# A minibinder against a DUF2267 domain-containing protein

The starting design was a 63-residue minibinder with four helices, set against a mostly helical patch on a DUF2267 domain-containing protein from Thermomicrobium. All structures and binding effects described here were computed, and none was measured.

Target sequence: MKSIVSERPGNQGTTRGCLPAVLLVALRTSRFASGRRQGERLHEPARSGMLDVHESMRQGGMAMQFDEFIGKVQHRARLASRGEAERVTRAVLETLAERLAGGEAKDLAAQLPMIVKDYILEYPHAGEGRHMSLKEFYERVAERLHAPMPEAAFWARAVMSVVQEAVSAGEIEDVKHQLGPDYAPLFEWEGPR

Starting binder: MRLPRNKDDFKRFLDALSGGRYRGLSAEEARRRLEPYAPLFDSEEEIWDYLERNPRVLDYIFA

Structure prediction before any mutation:
Amino acid sequence: MKSIVSERPGNQGTTRGCLPAVLLVALRTSRFASGRRQGERLHEPARSGMLDVHESMRQGGMAMQFDEFIGKVQHRARLASRGEAERVTRAVLETLAERLAGGEAKDLAAQLPMIVKDYILEYPHAGEGRHMSLKEFYERVAERLHAPMPEAAFWARAVMSVVQEAVSAGEIEDVKHQLGPDYAPLFEWEGPR
Amino acid sequence: MRLPRNKDDFKRFLDALSGGRYRGLSAEEARRRLEPYAPLFDSEEEIWDYLERNPRVLDYIFA
């Protein structure tokens, strides 16, 4: 017997299934395996010369490095291995890059650590501006990771919490403006710092 | 979608599901941590049902 207090008395739905519609939507979004590559693979941004890049270098006077970035993701997302943290980070950033239009994905990547920026810069569909609601965003992350939606949403928010520490506040605001207000939960983090 | 309105009933439900591991979280804090995930569901009933079937998700969100 469960020790759970049980559902509220006002529950009258005969439909107890909760997840099938979410999985079906995720399956419909898996068609992007076109293999197309943009030719700008080894794009190392010059030190930008922008006056306010010091915000992204605030941590020890240098930009956040790959090991620190992935270590924070692993810790916050409660992932068992570094490899899982890299896989989760890639899935989230590829999905974000697909949603961002024009040069915004590239501008974001320019402030990320080496290796991490390549998850965006080498993704063939980066910058396409594919319209996605926040729910669709989480569905695509879940599909890439073969994971349930709530876990994918938790992991996505954990990754974005680290991105917000690695990238200038101005760049984060630019990304938020492109995504729109329904994306606000993606940028909120209440877990461990 | 929004989390169930009765905060104390919802918190008691969460504590039952987690074996009391997160009893130290207030009802308000537990709600704040779960609220970002409420839009993933189409009804309040789906939230109750999902959590009953997947209580381990609370270990991701609350720990």
């Amino acid at each position: 017997m469960k020790s759970i207090v049980s559902e509220r008395p006002g529950n009258q739905g005969t439909t107890r299934g909760c997840l099938p519609a979410v999985l079906l939507v995720a399956l419909r979004t898996s068609r992007f395996a076109s293999g197309r590559r943009q030719g700008e693979r080894l794009h190392e941004p010059a030190r930008s010369g922008m006056l306010d890049v010091h915000e992204s270098m605030r941590q020890g006077g240098m930009a956040m490095q790959f090991d620190e970035f992935i270590g924070k993701v692993q810790h916050r997302a409660r992932l068992a291995s570094r490899g899982e943290a890299e896989r989760v980070t890639r899935a989230v950033l590829e999905t974000l890059a697909e949603r961002l239009a024009g040069g915004e994905a590239k501008d974001l990547a320019a402030q990320l650590p080496m290796i991490v920026k390549d998850y965006i810069l080498e993704y063939p569909h980066a910058g396409e501006g594919r319209h996605m609601s926040l729910k669709e965003f989480y569905e695509r992350v879940a599909e890439r990771l073969h994971a349930p939606m709530p876990e994918a949403a938790f992991w996505a928010r954990a990754v974005m919490s680290v991105v917000q520490e690695a990238v200038s506040a101005g760049e984060i605001e630019d990304v938020k403006h492109q995504l729109g207000p329904d994306y606000a939960p993606l940028f909120e983090w209440e877990g461990p710092r | 979608m929004r989390l169930p309105r009765n905060k104390d009933d919802f918190k008691r439900f969460l504590d039952a599901l987690s074996g009391g591991r997160y009893r130290g979280l207030s009802a308000e804090e537990a709600r704040r941590r779960l609220e970002p995930y409420a839009p993933l569901f189409d009804s309040e009933e789906e939230i109750w049902d999902y959590l009953e079937r997947n209580p381990r998700v609370l270990d991701y969100i609350f720990a």

On the binder's helix 2, Tyr37 lay against the target's Ala153, Phe154 and Arg157 and hydrogen-bonded to that arginine. Leu40 covered the target's Tyr138, Met149 and Pro150, while Pro36 and Arg32 met the target's Arg157 and Glu190, respectively. In the following loop, Asp42 formed a salt bridge with the target's Lys135.

On helix 3, Tyr50 touched the target's Pro150 and hydrogen-bonded to its Glu151. On helix 4, Tyr60 rested against the target's Glu151 and Phe154, and both it and the binder's terminal Ala63 made backbone hydrogen bonds to the target's Arg78. Each trial was compared with the current lead, initially this design.

## Helices 1 to 3

Trial 1, Trp48Tyr on helix 3, came out about level in the prediction. Neither the tryptophan nor the smaller tyrosine touched the target consistently, although the binder moved somewhat. The swap was not kept.

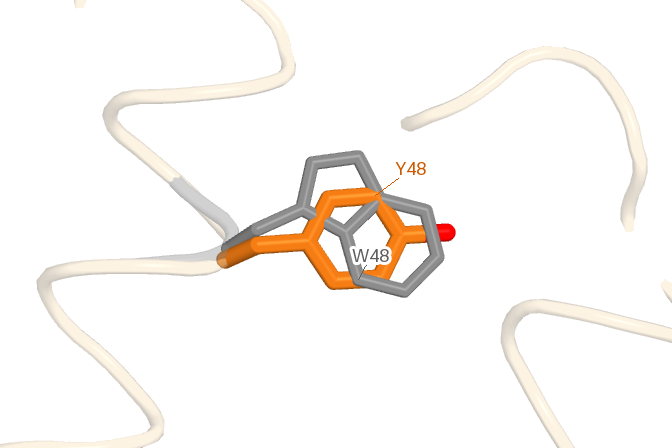
Trp48Tyr, with the old binder overlaid on the new pose and no target residue near enough to draw; close-ups show the old side chain in gray, the new one in orange and target residues in blue. Only one of the repeated predictions is pictured each time, with dashes for its possible hydrogen bonds; the description keeps to bonds found in a majority of the models.

In trial 2, Arg33Gly on helix 2 was computed to be unfavorable. The arginine had only grazed the target's Glu190, yet with glycine the binder could not be placed reliably. So light a contact hardly explains the result. Glycine makes the backbone more flexible and may have weakened the helix carrying Tyr37 and Leu40.

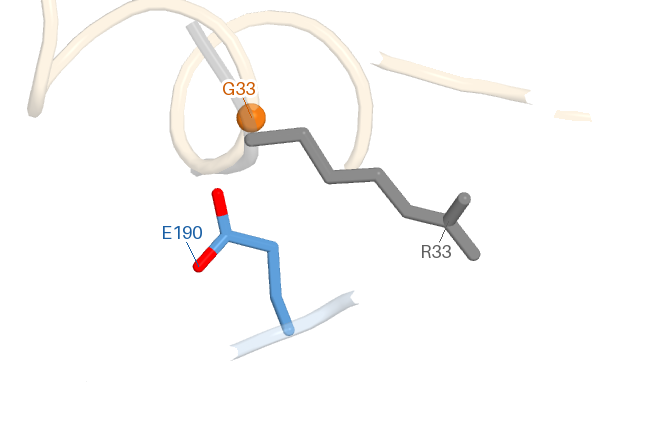
Arg33Gly, overlaid on the earlier design's pose, with the target's Glu190.

Trial 3, Asp9Glu on helix 1, left predicted binding essentially unchanged. The swap lengthened the side chain while preserving its charge, and neither acid had a lasting contact with the target. The binder adopted a different pose, but the current lead stayed.

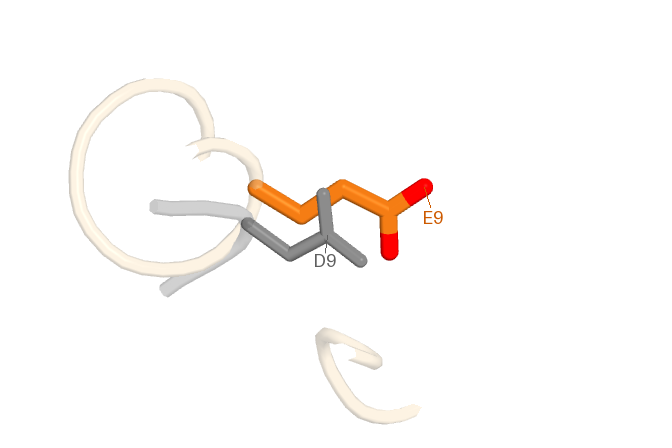
Asp9Glu, with the old binder overlaid on the new pose and no target residue within drawing range.

Leu40Ser, on helix 2 in trial 4, was predicted to diminish binding. Leucine had filled the space against the target's Tyr138, Met149 and Pro150, whereas the serine variant had no dependable placement. A short, polar side chain was probably a poor cover for this largely nonpolar surface.

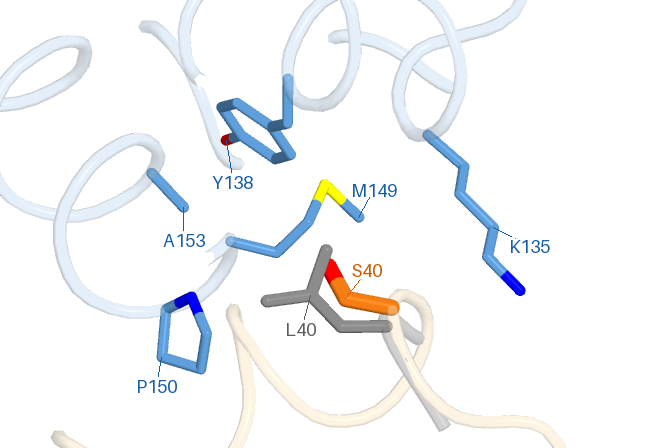
Leu40Ser, overlaid on the earlier design's pose, with the target's Lys135, Tyr138, Met149, Pro150 and Ala153.

Trial 5 introduced Glu45Lys on helix 3 and was computed to be roughly neutral. The glutamate had no regular partner on the target. The lysine variant's position was uncertain, so this charge reversal said little about what the site preferred. The starting design remained the current lead.

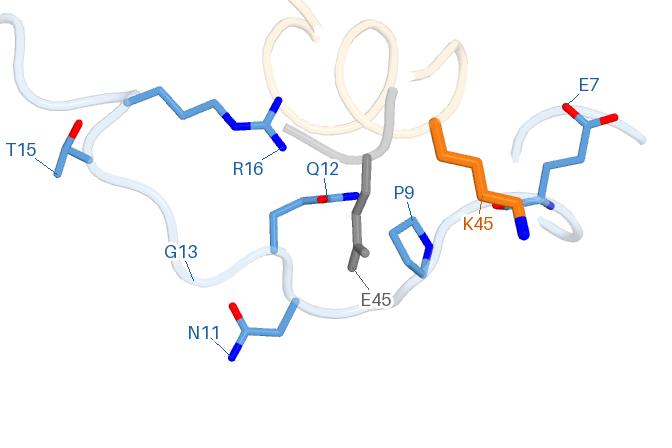
Glu45Lys, with target residues including Glu7, Pro9, Gln12 and Arg16.

## The surface around the target's Pro150 and Phe154

In trial 6, Tyr60Leu on helix 4 came out far ahead in the prediction. Tyrosine had touched the target's Glu151 and Phe154, with a backbone hydrogen bond to Arg78. Leucine instead nestled against Arg78 and Phe154, and the binder repositioned. The binder's Arg56 gained a salt bridge to the target's Glu151, and its Val57 came against the same residue. Meanwhile, the binder's Leu40 and Asp42 lost touch with the target's Tyr138 and Lys135, respectively.

A branched aliphatic side chain may have fitted better between the phenyl ring and the arginine's hydrocarbon stem, letting helix 4 settle. This variant became the current lead.

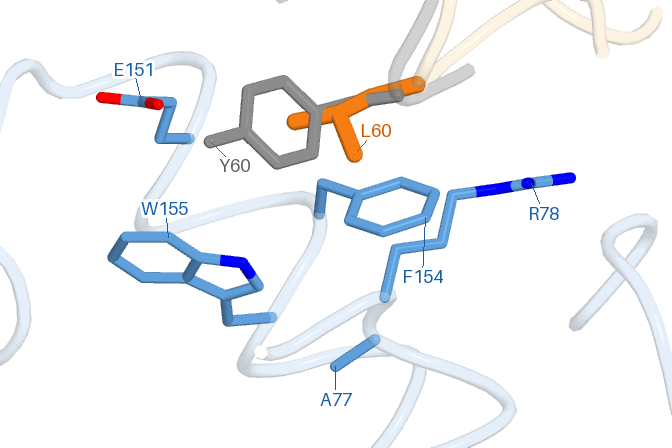
Tyr60Leu, with the target's Ala77, Arg78, Glu151, Phe154 and Trp155.

Trial 7, Tyr37Lys on helix 2, was computed to be strongly unfavorable. The tyrosine had supplied a broad ring against the target's Ala153, Phe154 and Arg157, plus a hydrogen bond to Arg157. With lysine, no trustworthy pose emerged. The swap likely cost that packing while bringing a positive charge close to the target's arginine.

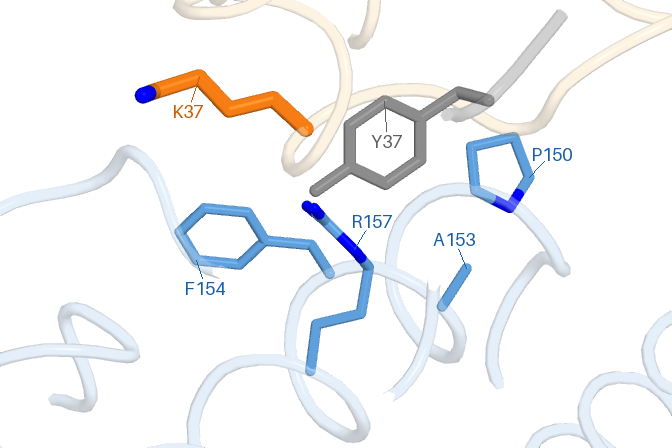
Tyr37Lys, overlaid on the earlier design's pose, with the target's Pro150, Ala153, Phe154 and Arg157.

Phe41Leu, in the loop after helix 2, fell far behind in the prediction in trial 8. Phenylalanine had rested on the target's Pro150, but leucine kept no consistent contact. As the binder moved, its Arg56 lost the salt bridge to the target's Glu151. The binder's Phe13 reached the target's Pro9, and its Leu40 and Asp42 recovered their contacts with the target's Tyr138 and Lys135, yet these gains did not compensate. Aromatic rings often sit well against proline, and leucine may have lacked the necessary reach and flat face.

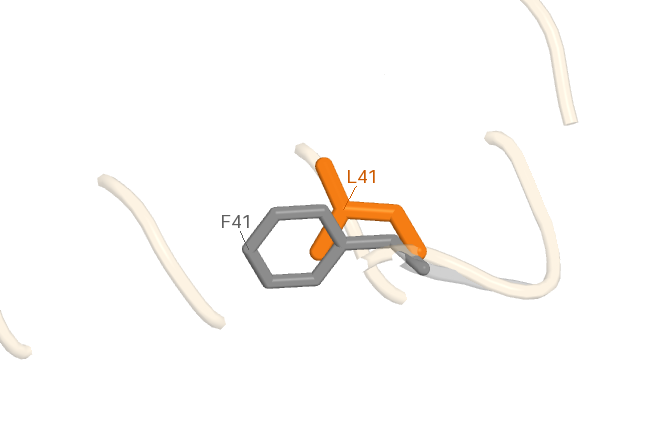
Phe41Leu, with the old binder overlaid on the new pose and no target residue close enough to show.

Trial 9 made the swap Leu60His on helix 4, which was predicted to diminish binding sharply. Leucine had lain against the target's Arg78 and Phe154, while the histidine variant could not be positioned with confidence. A rigid, polar ring was plausibly a poor replacement in that nonpolar contact.

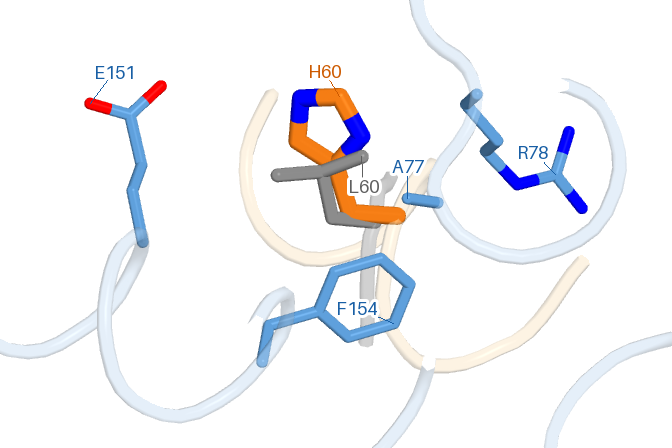
Leu60His, overlaid on the earlier design's pose, with the target's Ala77, Arg78, Glu151 and Phe154.

In trial 10, Leu60Phe came out far behind in the prediction. Phenylalanine still touched the target's Phe154, but it lacked leucine's contact with Arg78, and the binder took up another pose. Since phenylalanine is also hydrophobic, this suggested that shape mattered as well.

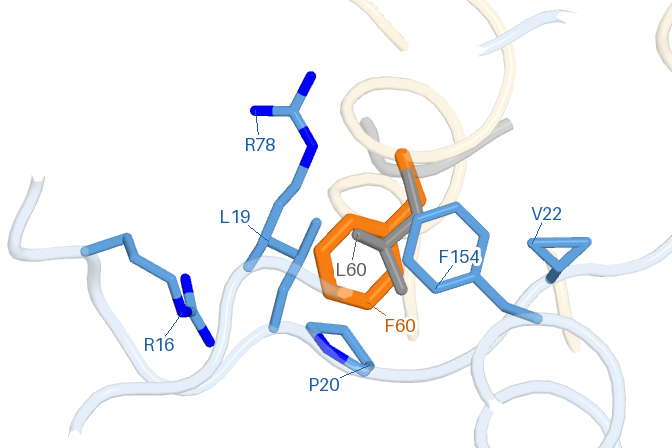
Leu60Phe, with the old binder overlaid on the new pose and target residues including Arg16, Leu19, Arg78 and Phe154.

Leu60Ala, in trial 11, was computed to be highly unfavorable. The variant had no reliable placement, and a methyl group was probably too short to span the target's Arg78 and Phe154 as leucine had. Together with tyrosine, histidine and phenylalanine, this pointed to a preference for a medium-sized aliphatic side chain. Leu60 stayed in the current lead.

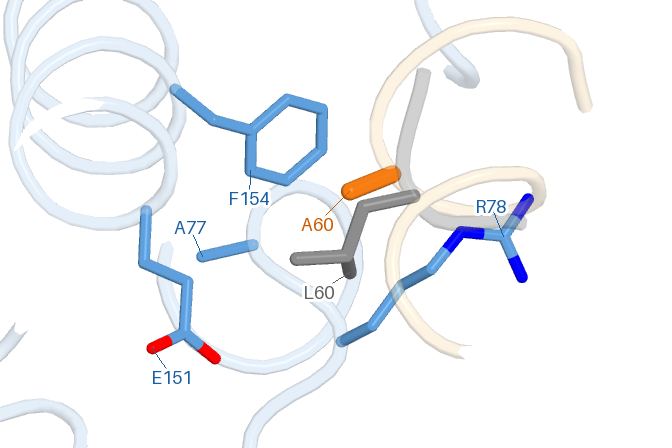
Leu60Ala, overlaid on the earlier design's pose, with the target's Ala77, Arg78, Glu151 and Phe154.

## Helices 3 and 4 and the loop after helix 2

Trial 12, Val57Phe on helix 4, was predicted to boost binding. Valine had touched only the target's Glu151, whereas phenylalanine also reached Pro150. With a shift in the binder's position, its Leu40 returned to the target's Tyr138, its Asp42 paired again with the target's Lys135, and its Tyr50 met the target's Pro148. The larger ring may have filled spare room beside Pro150 and helped both sides of the interface engage. The current lead now carried Tyr60Leu/Val57Phe.

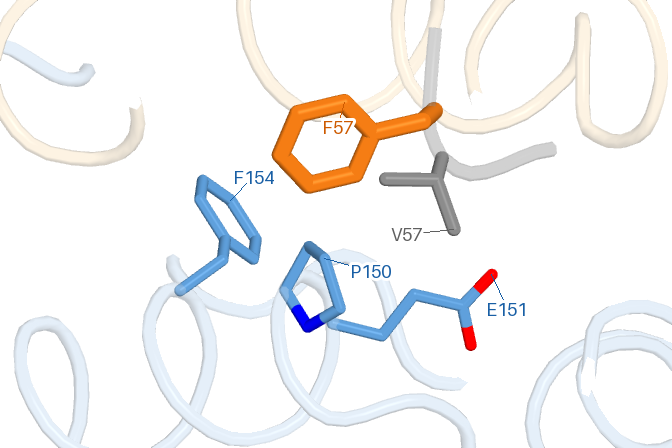
Val57Phe, with the old binder overlaid on the new pose and the target's Pro150, Glu151 and Phe154.

In trial 13, the loop swap Asp42Glu made little difference to predicted binding. Aspartate had formed a salt bridge with the target's Lys135, but the longer glutamate found no stable partner as the binder moved. That bridge therefore seemed to contribute little, as is common for ion pairs exposed to water. Asp42 was retained.

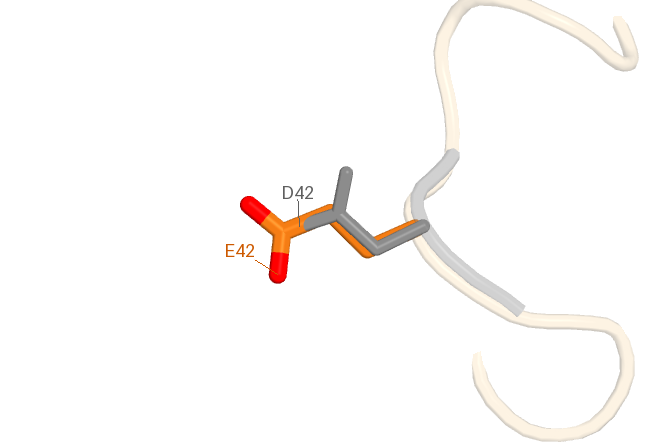
Asp42Glu, with the old binder overlaid on the new pose and no target residue near enough to include.

Arg56Tyr, on helix 4 in trial 14, came out about even in the prediction. In the current lead, the arginine no longer held a consistent contact with the target. Tyrosine lay against the target's Glu151 and hydrogen-bonded to it, but the binder shifted and its Tyr50 left the target's Pro148. The gain and loss may have offset each other, and the swap was not carried forward.

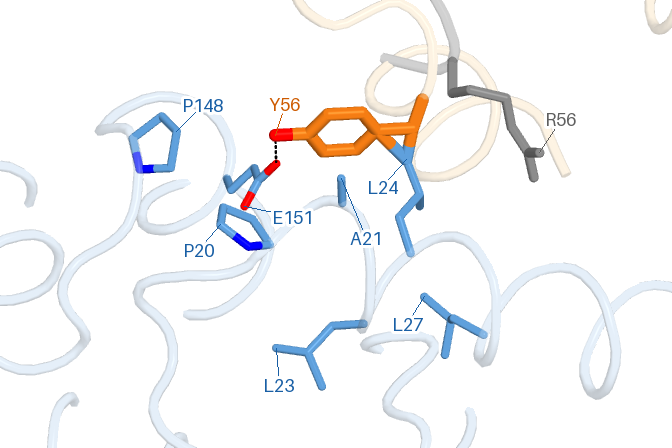
Arg56Tyr, with target residues including Pro20, Leu23, Pro148 and Glu151.

Trial 15 repeated Trp48Tyr on helix 3, and it was computed to be favorable. Tryptophan had made no lasting contact, while tyrosine now lay against Arg8 and Pro9 in a loop near the target's N-terminus. The binder adjusted, and its Leu40 gained contact with the target's Pro150. The same swap had been neutral in trial 1, so the changes on helix 4 may have brought this position within reach of the loop. The swap was kept.

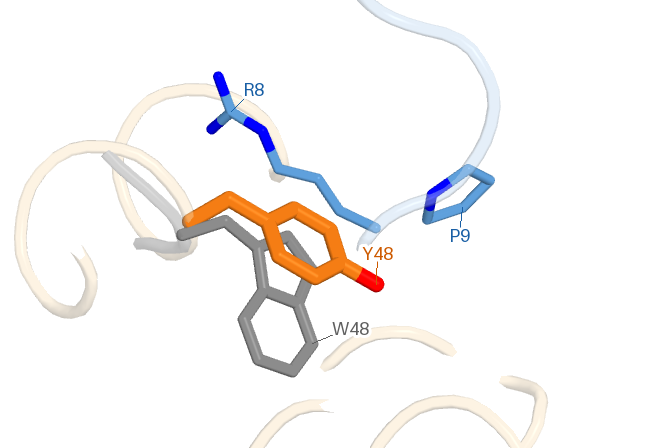
Trp48Tyr, with the old binder overlaid on the new pose and the target's Arg8 and Pro9.

## The interface as a whole

The best design carried Trp48Tyr/Val57Phe/Tyr60Leu and came out far ahead of the starting design in the prediction, with a confidently modelled interface.

Final binder: MRLPRNKDDFKRFLDALSGGRYRGLSAEEARRRLEPYAPLFDSEEEIYDYLERNPRFLDLIFA

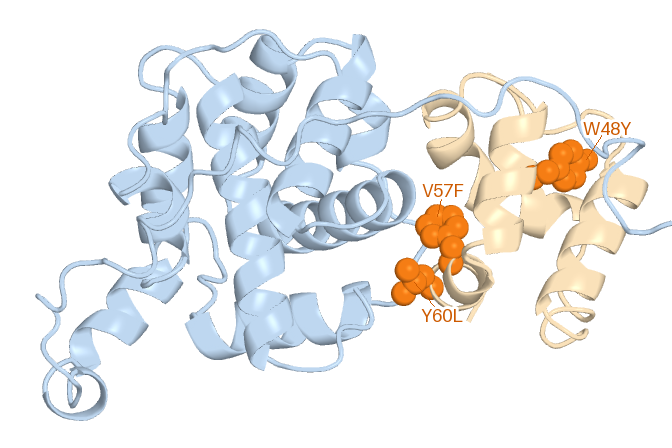
The whole final complex, with the target in pale blue, the binder in pale orange and the side chains that differ from the start as orange spheres.

The predictions favored close, mostly nonpolar coverage of the target's Pro150 and Phe154 and their neighbors. On the binder, this meant tyrosine at 37 for a ring and a hydrogen bond beside the target's Arg157, and leucine at 40 against the target's Tyr138, Met149 and Pro150. Aromatic rings at 41 and 57 suited that proline, while leucine at 60 fitted against the target's Arg78 and Phe154. With Phe57 and Leu60 in place, tyrosine at 48 extended the interface to the target's Arg8 and Pro9.

The binder's Asp42, Glu45 and Arg56 formed salt bridges with the target's Lys135, Arg8 and Glu151, respectively, in the final model, although swaps at those positions had changed the prediction little in earlier designs. The predictions argued against glycine at binder position 33, lysine at 37, serine at 40, leucine at 41, and either a ring or a side chain as small as alanine at 60.